# Antibody mutations against a helix-turn-helix protein

The target is a helix-turn-helix domain-containing protein from Eubacteriales, possibly just one domain of it. The site considered here spans helical surface, a short strand and nearby loops, including the N-terminus.

Target sequence: MKVKLDLKSLKLEVVRSGYSINEIAERTGLARQTISKVLNNEIAVRPSTAGKIAKALGVDVKSIILE

Starting antibody Fv: VH: QVQLVQSGAEVKKPGASVKVSCKASGYTFTDDDIHWVRQAPGQGLEWMGEIFPNRGTTNYNEKFNTRVTMTRDTSTSTVYMELSSLRSEDTAVYYCVLVDLTDDGYYWAYWGQGTTVTVSS VL: DIQLTQSPSFLSASVGDRVTITCSASTSINDVEWYQQKPGKAPKLLIYTTSKLQSGVPSRFSGSGSGTEFTLTISSLQPEDFATYYCHQSNYQPYTFGQGTKLEIK

Folding the sequences together gives this model.
């Protein structure tokens, strides 16, 4: 099962965090390729992937999933 | 078990169009991108584009942008690739590929069996 | 577009040989995939994310590299390994494949 990320909200939270793609990859443990794909496309990810990104950005996962 | 089953071989004349289907099973159809890759006889592989079945959004290789259309039917878990204004150079095997985005990267493991399209006068 | 150039284009080898295929990218990329293709068949994923072995692929296959230079190695060639091998980048669209390396029996 996968969840959709809200690309606009996600990009905003990345900007607000001030983190680079490399910093997000390090904090999440996700491959840089995965982070880059997520930031450039509206795609579905595993719930754990969404959670890792939200935790790294310091936000509730609801703020970055597409309803 | 993920399975992609494509429609059968096509023979077309120059100027015609072809529409190839790719039926997916063994996963949630709307979760992952479907890509199309073609291979002309004796040649390498060429990426044509992708469709995300949930919203039907597409990204096309600019080489094909004016001639390719990718669509889906979520009720039958099927994607379609239509290539118009066919030329002899479009003779190839066309593959659909389910591509999964994982924590480790972009996972290109699930290929359809291929559909041969022959364009001849 | 990012060009991937494989070396060699053709390779003749014997069962038991160690084989190395190189993939050179025209600009720096993060990772490559490697595929094996036999006549009449779809490509089969061997290696993803440069060095990770796909499930069911024998451990004699390995991948390495970074930046612009990547390699696929077969440590002890088996009869079933005679095929064409492709590298592939899915980092930047349009995604591109190397031209292929045909591995033939000597």

Numbering runs sequentially along each chain; antibody residues are marked heavy or light. All structures and effects on binding come from computation, and none has been measured. Each variant is compared with the reference, the best design so far, initially the starting Fv.

## Heavy CDR1, heavy CDR3 and light CDR3

Heavy G105H, in CDR3, is predicted to be harmful. Histidine adds a ring where glycine has no side chain, but neither the starting Fv nor this variant docks in a reliable orientation, so contacts cannot explain the difference.

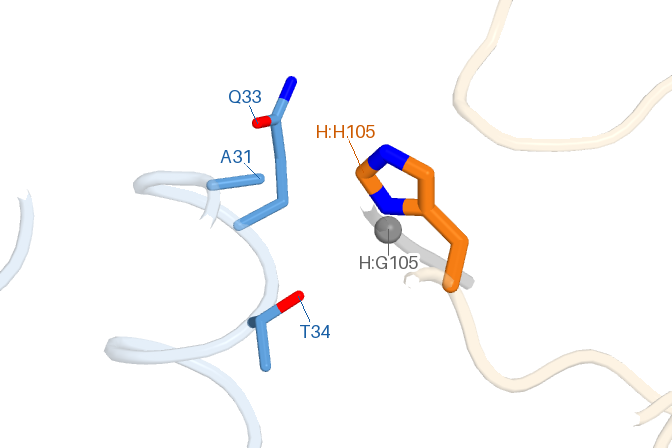
Heavy G105H near target Ala31, Gln33 and Thr34, with the old side chain in gray, the new one in orange and target residues in blue. Only one of the repeated predictions is pictured each time, with dashes for its possible hydrogen bonds; the text counts only contacts that most of the models share.

With heavy D31Y in CDR1 and heavy D103Y in CDR3, computed binding goes down. Both replace an acid with an aromatic ring. The placement of the antibody stays uncertain, and neither mutation can be blamed individually.

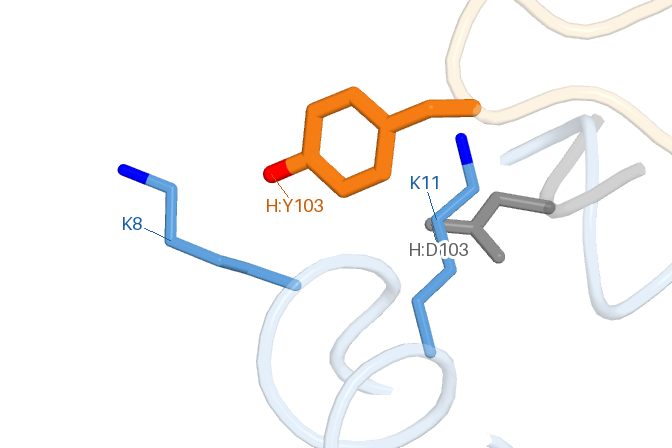
Heavy D103Y with target Lys8 and Lys11, the old binder laid onto the new pose.

Heavy D31E alone is expected to hurt. It keeps the negative charge and lengthens the side chain by one carbon, but no trustworthy model shows why that matters.

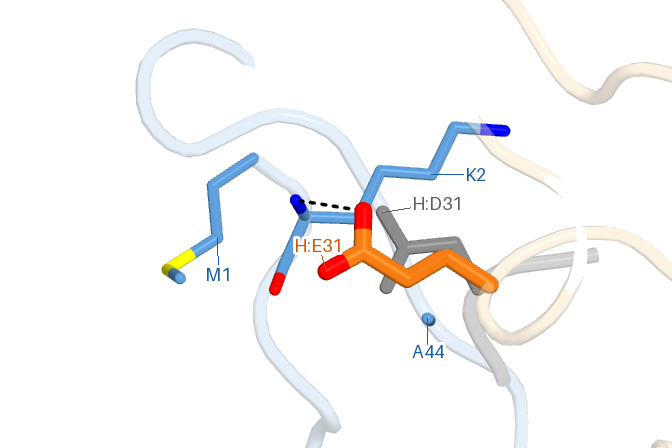
Heavy D31E near target Met1, Lys2 and Ala44.

A variant combining heavy D103Y with light Y92S is expected to be a weaker binder. Heavy CDR3 gains a ring while light CDR3 loses one, and the binding mode remains unresolved.

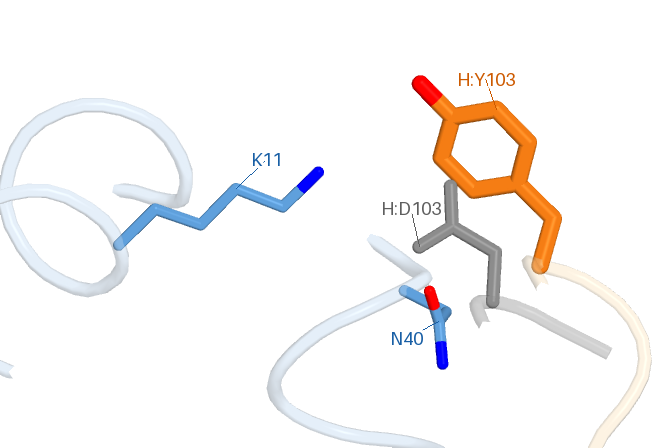
Heavy D103Y with target Lys11 and Asn40, the old binder superimposed on the new pose.

Heavy D32F together with heavy D103S is predicted to be harmful, again without a dependable pose. Losing acids may be costly against a lysine-rich target, though that is only an inference. The starting Fv remains the reference.

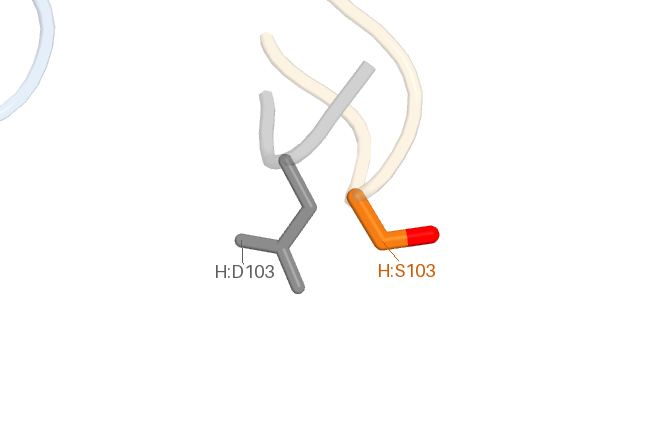
Heavy D103S, with the old binder laid onto the new pose and no target residue close enough to draw.

With heavy D33S in CDR1 and light N91D in CDR3, computed binding goes up sharply, and a well-defined complex appears. Light Asp91 hydrogen-bonds to target Gln33 and, through its backbone, to target Lys37. Heavy Ser33 has no consistent contact.

A carboxylate is a good hydrogen-bond acceptor and plausibly suits this basic helix. Removing the acid at heavy position 33 may also matter, so the credit belongs to the pair. Both mutations pass into the new reference.

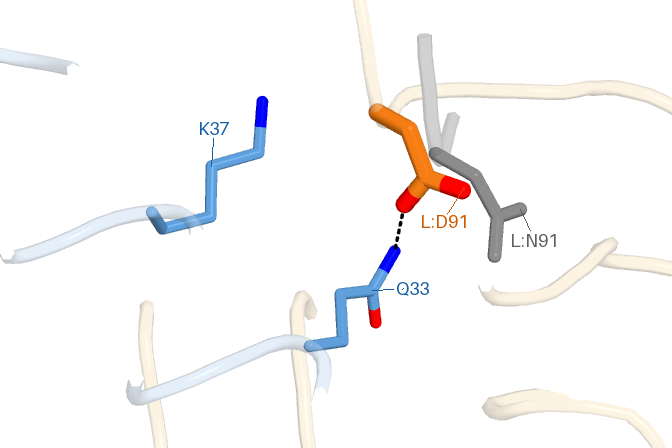
Light N91D with target Gln33 and Lys37.

## Loops facing the target's helix and strand

The pairing of heavy T102N and light Y95Q is predicted to be very harmful. In the reference, the backbone of heavy Thr102 hydrogen-bonds to target Thr34, and light Tyr95 hydrogen-bonds to target Lys37. The variant has no reliable pose. Both replacements are polar, which suggests that polarity cannot stand in for shape and reach at one or both positions.

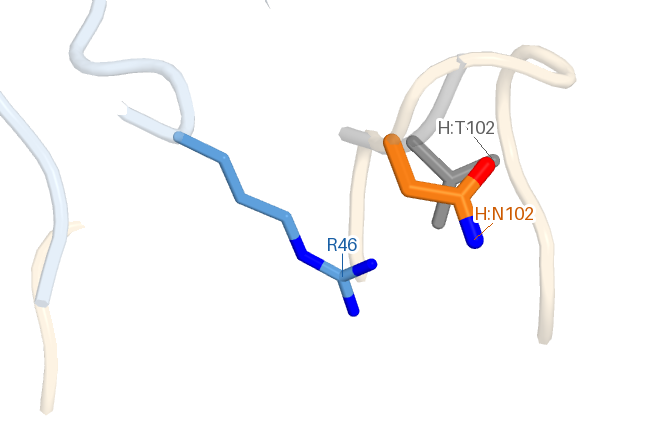
Heavy T102N near target Arg46.

Heavy R55K, in CDR2, combined with light Y95W is expected to hurt badly. Heavy Arg55 rests against target Lys4, despite their like charges, and hydrogen-bonds to the backbone of target Glu42. After the mutations, the docking becomes uncertain.

Lysine lacks arginine's flat, branched hydrogen-bonding group, and tryptophan lacks the hydroxyl that tyrosine can offer target Lys37. Either loss could be responsible, since neither is tested alone.

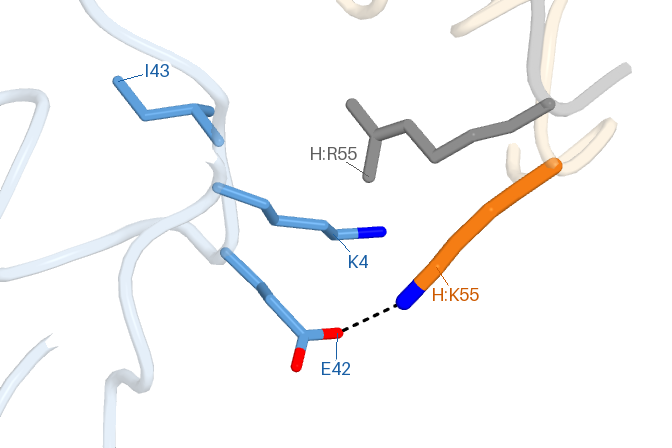
Heavy R55K with target Lys4, Glu42 and Ile43.

Computed binding goes down steeply with heavy D31E plus heavy D100Y. Heavy position 31 lies against target Ala44 as either aspartate or glutamate. In CDR3, however, heavy Asp100 forms salt bridges with target Lys2 and Arg46, whereas the tyrosine makes no lasting contact. The lost charge pairing is the likelier cause, although D31E may contribute, having been unfavorable by itself in the starting Fv.

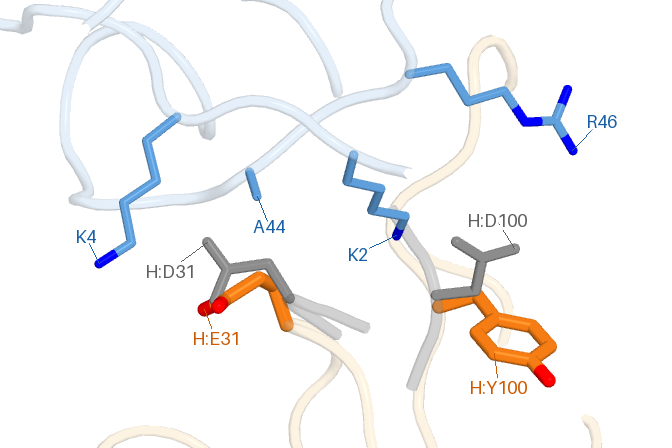
Heavy D31E and D100Y with target Lys2, Lys4, Ala44 and Arg46.

Heavy Y106R, in CDR3, is expected to give a much weaker binder. The tyrosine packs against target Lys37 and Ile43 while its backbone hydrogen-bonds to target Gln33. With arginine, the model no longer settles on an orientation. An aromatic ring can cover the hydrocarbon parts of lysine and isoleucine; arginine probably fits less well and brings a positive charge close to target Lys37.

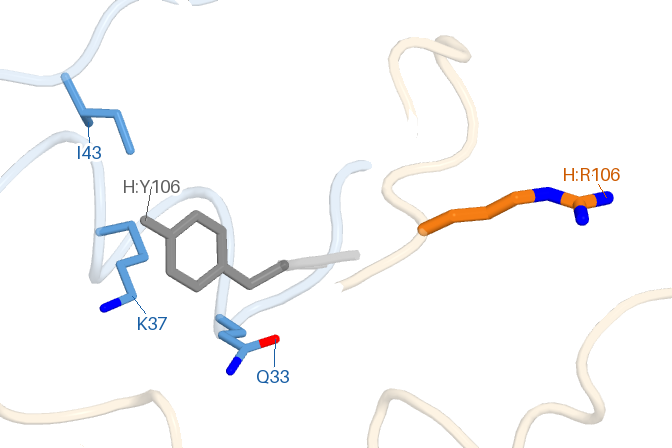
Heavy Y106R with target Gln33, Lys37 and Ile43, the variant laid onto the earlier design's pose.

## CDR1 and CDR2 around the N-terminus and strand

Heavy N54Y and light K52N, each in its chain's CDR2, are together predicted to be helpful. Heavy Asn54 has no steady partner, but the larger tyrosine packs against target Lys4. Light position 52 makes no persistent contact before or after.

Neighboring contacts shift too. Heavy Thr30 gains a hydrogen bond to target Lys4, and heavy Asp31 now packs against target Lys2 and hydrogen-bonds to its backbone. Heavy Arg55 gives up its bond to the backbone of target Glu42. The tyrosine may help seat the antibody on the N-terminal segment, though removing a lysine could also ease repulsion from this basic target. Both mutations are carried into the reference.

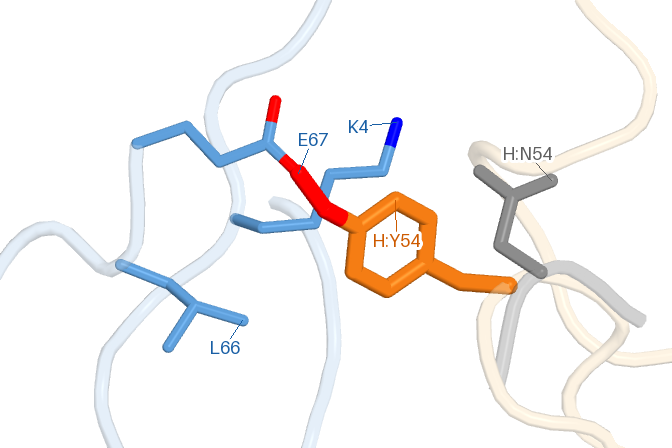
Heavy N54Y with target Lys4, Leu66 and Glu67, the old binder overlaid on the new pose.

Heavy D31N with heavy G105A is expected to hurt severely. In the reference, heavy Asp31 adds a salt bridge with target Lys4 to its contacts with Lys2, and the backbone of heavy Gly105 hydrogen-bonds to target Thr34. The variant cannot be placed with confidence. Asparagine removes the charge a salt bridge needs, while alanine may crowd or reshape CDR3; their effects cannot be separated.

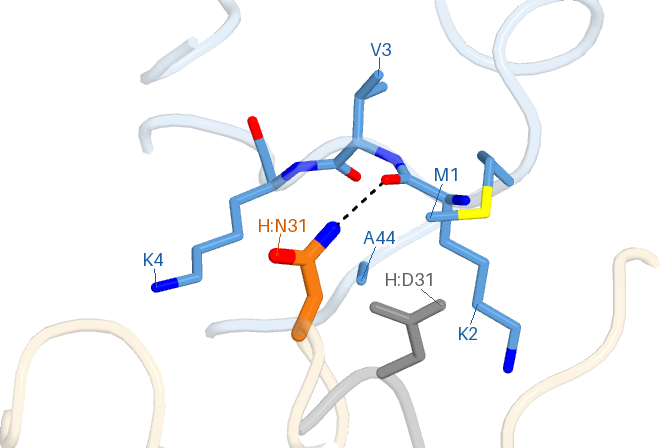
Heavy D31N with target Met1, Lys2, Val3, Lys4 and Ala44.

Heavy S33Y, in CDR1, is predicted to be very helpful. Where serine has no stable contact, tyrosine packs against target Glu42 and Ile43 and hydrogen-bonds to the backbone of Glu42. Heavy Thr30 also gains a backbone hydrogen bond to target Lys4.

Because this mutation comes alone, the gain can be assigned to it. Tyrosine appears to span a gap that serine cannot, supplying both a packing surface and a polar tip. This variant becomes the reference.

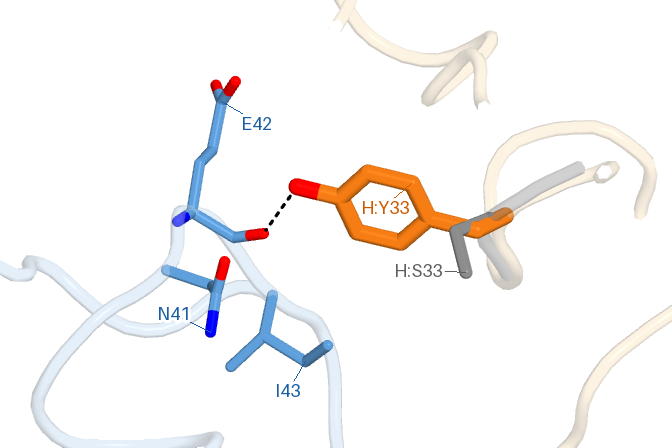
Heavy S33Y with target Asn41, Glu42 and Ile43.

## Heavy CDR3 and light CDR1 at the helix

When heavy G105H is applied to this reference, computed binding goes down a long way. Glycine's backbone hydrogen-bonds to target Thr34, whereas the histidine variant has no clear docking mode. Every replacement tried here accompanies a predicted loss, suggesting that the loop needs glycine's small size or backbone freedom.

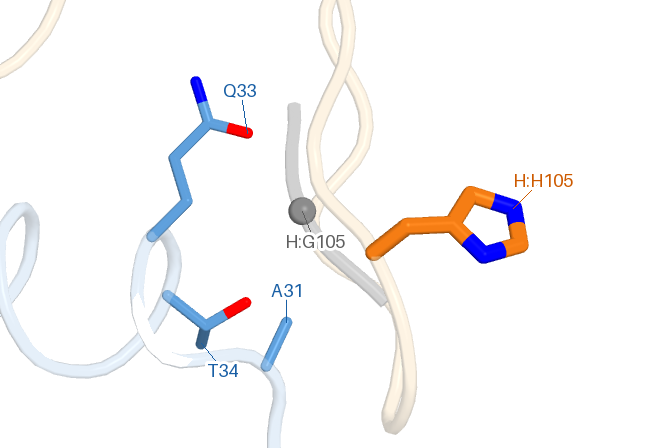
Heavy G105H near target Ala31, Gln33 and Thr34.

The variant carrying heavy Y106N and light D31N is expected to be a far weaker binder. Heavy Tyr106 lies against target Lys37, with its backbone bonded to Gln33, while light Asp31, in CDR1, only grazes Gln33. No reliable pose remains after the mutations. Loss of the ring is the more plausible cause, consistent with heavy Y106R, but the lost light-chain charge may count too.

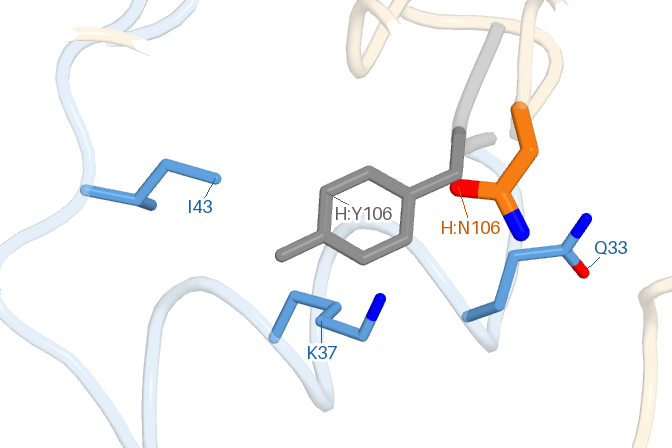
Heavy Y106N with target Gln33, Lys37 and Ile43.

## What the target wants from a binder

The best design carries heavy D33Y, reached by way of serine, along with heavy N54Y, light K52N and light N91D. It has a confidently modelled interface and is expected to be a much stronger binder than the starting Fv.

Final Fv: VH: QVQLVQSGAEVKKPGASVKVSCKASGYTFTDDYIHWVRQAPGQGLEWMGEIFPYRGTTNYNEKFNTRVTMTRDTSTSTVYMELSSLRSEDTAVYYCVLVDLTDDGYYWAYWGQGTTVTVSS VL: DIQLTQSPSFLSASVGDRVTITCSASTSINDVEWYQQKPGKAPKLLIYTTSNLQSGVPSRFSGSGSGTEFTLTISSLQPEDFATYYCHQSDYQPYTFGQGTKLEIK

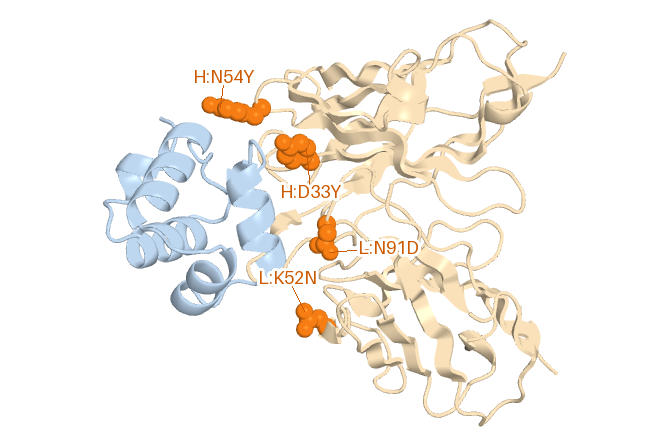
The final complex, with the target in pale blue, the binder in pale orange and side chains that differ from the start as orange spheres.

The predictions favor acids opposite the target's basic residues: heavy Asp31 at Lys4, heavy Asp32 at Lys2, heavy Asp100 at Lys2 and Arg46, and heavy Asp103 at Lys52. Target Glu42 takes the reverse, a salt bridge from heavy Arg55, plus a hydrogen bond from heavy Thr57.

They also favor aromatic rings for packing, with heavy Tyr33 and Phe52 over target Glu42 and Ile43, heavy Tyr54 on target Lys4, and heavy Tyr106 on target Lys37. Heavy Leu101 adds nonpolar contact with target Thr34, Lys37 and Ile43.

Along the helix, the models rely on hydrogen bonds. Light Ser90 and Asp91 engage target Gln33 and Lys37, light Tyr95 engages Lys37, and the heavy CDR3 backbone holds Thr34 and Gln33.

The predictions argue most directly against bulk at heavy Gly105 and a positive charge in place of heavy Tyr106. With less certainty, since those mutations come in pairs, they also discourage removing the interface acids or replacing light Tyr95, even with another aromatic residue.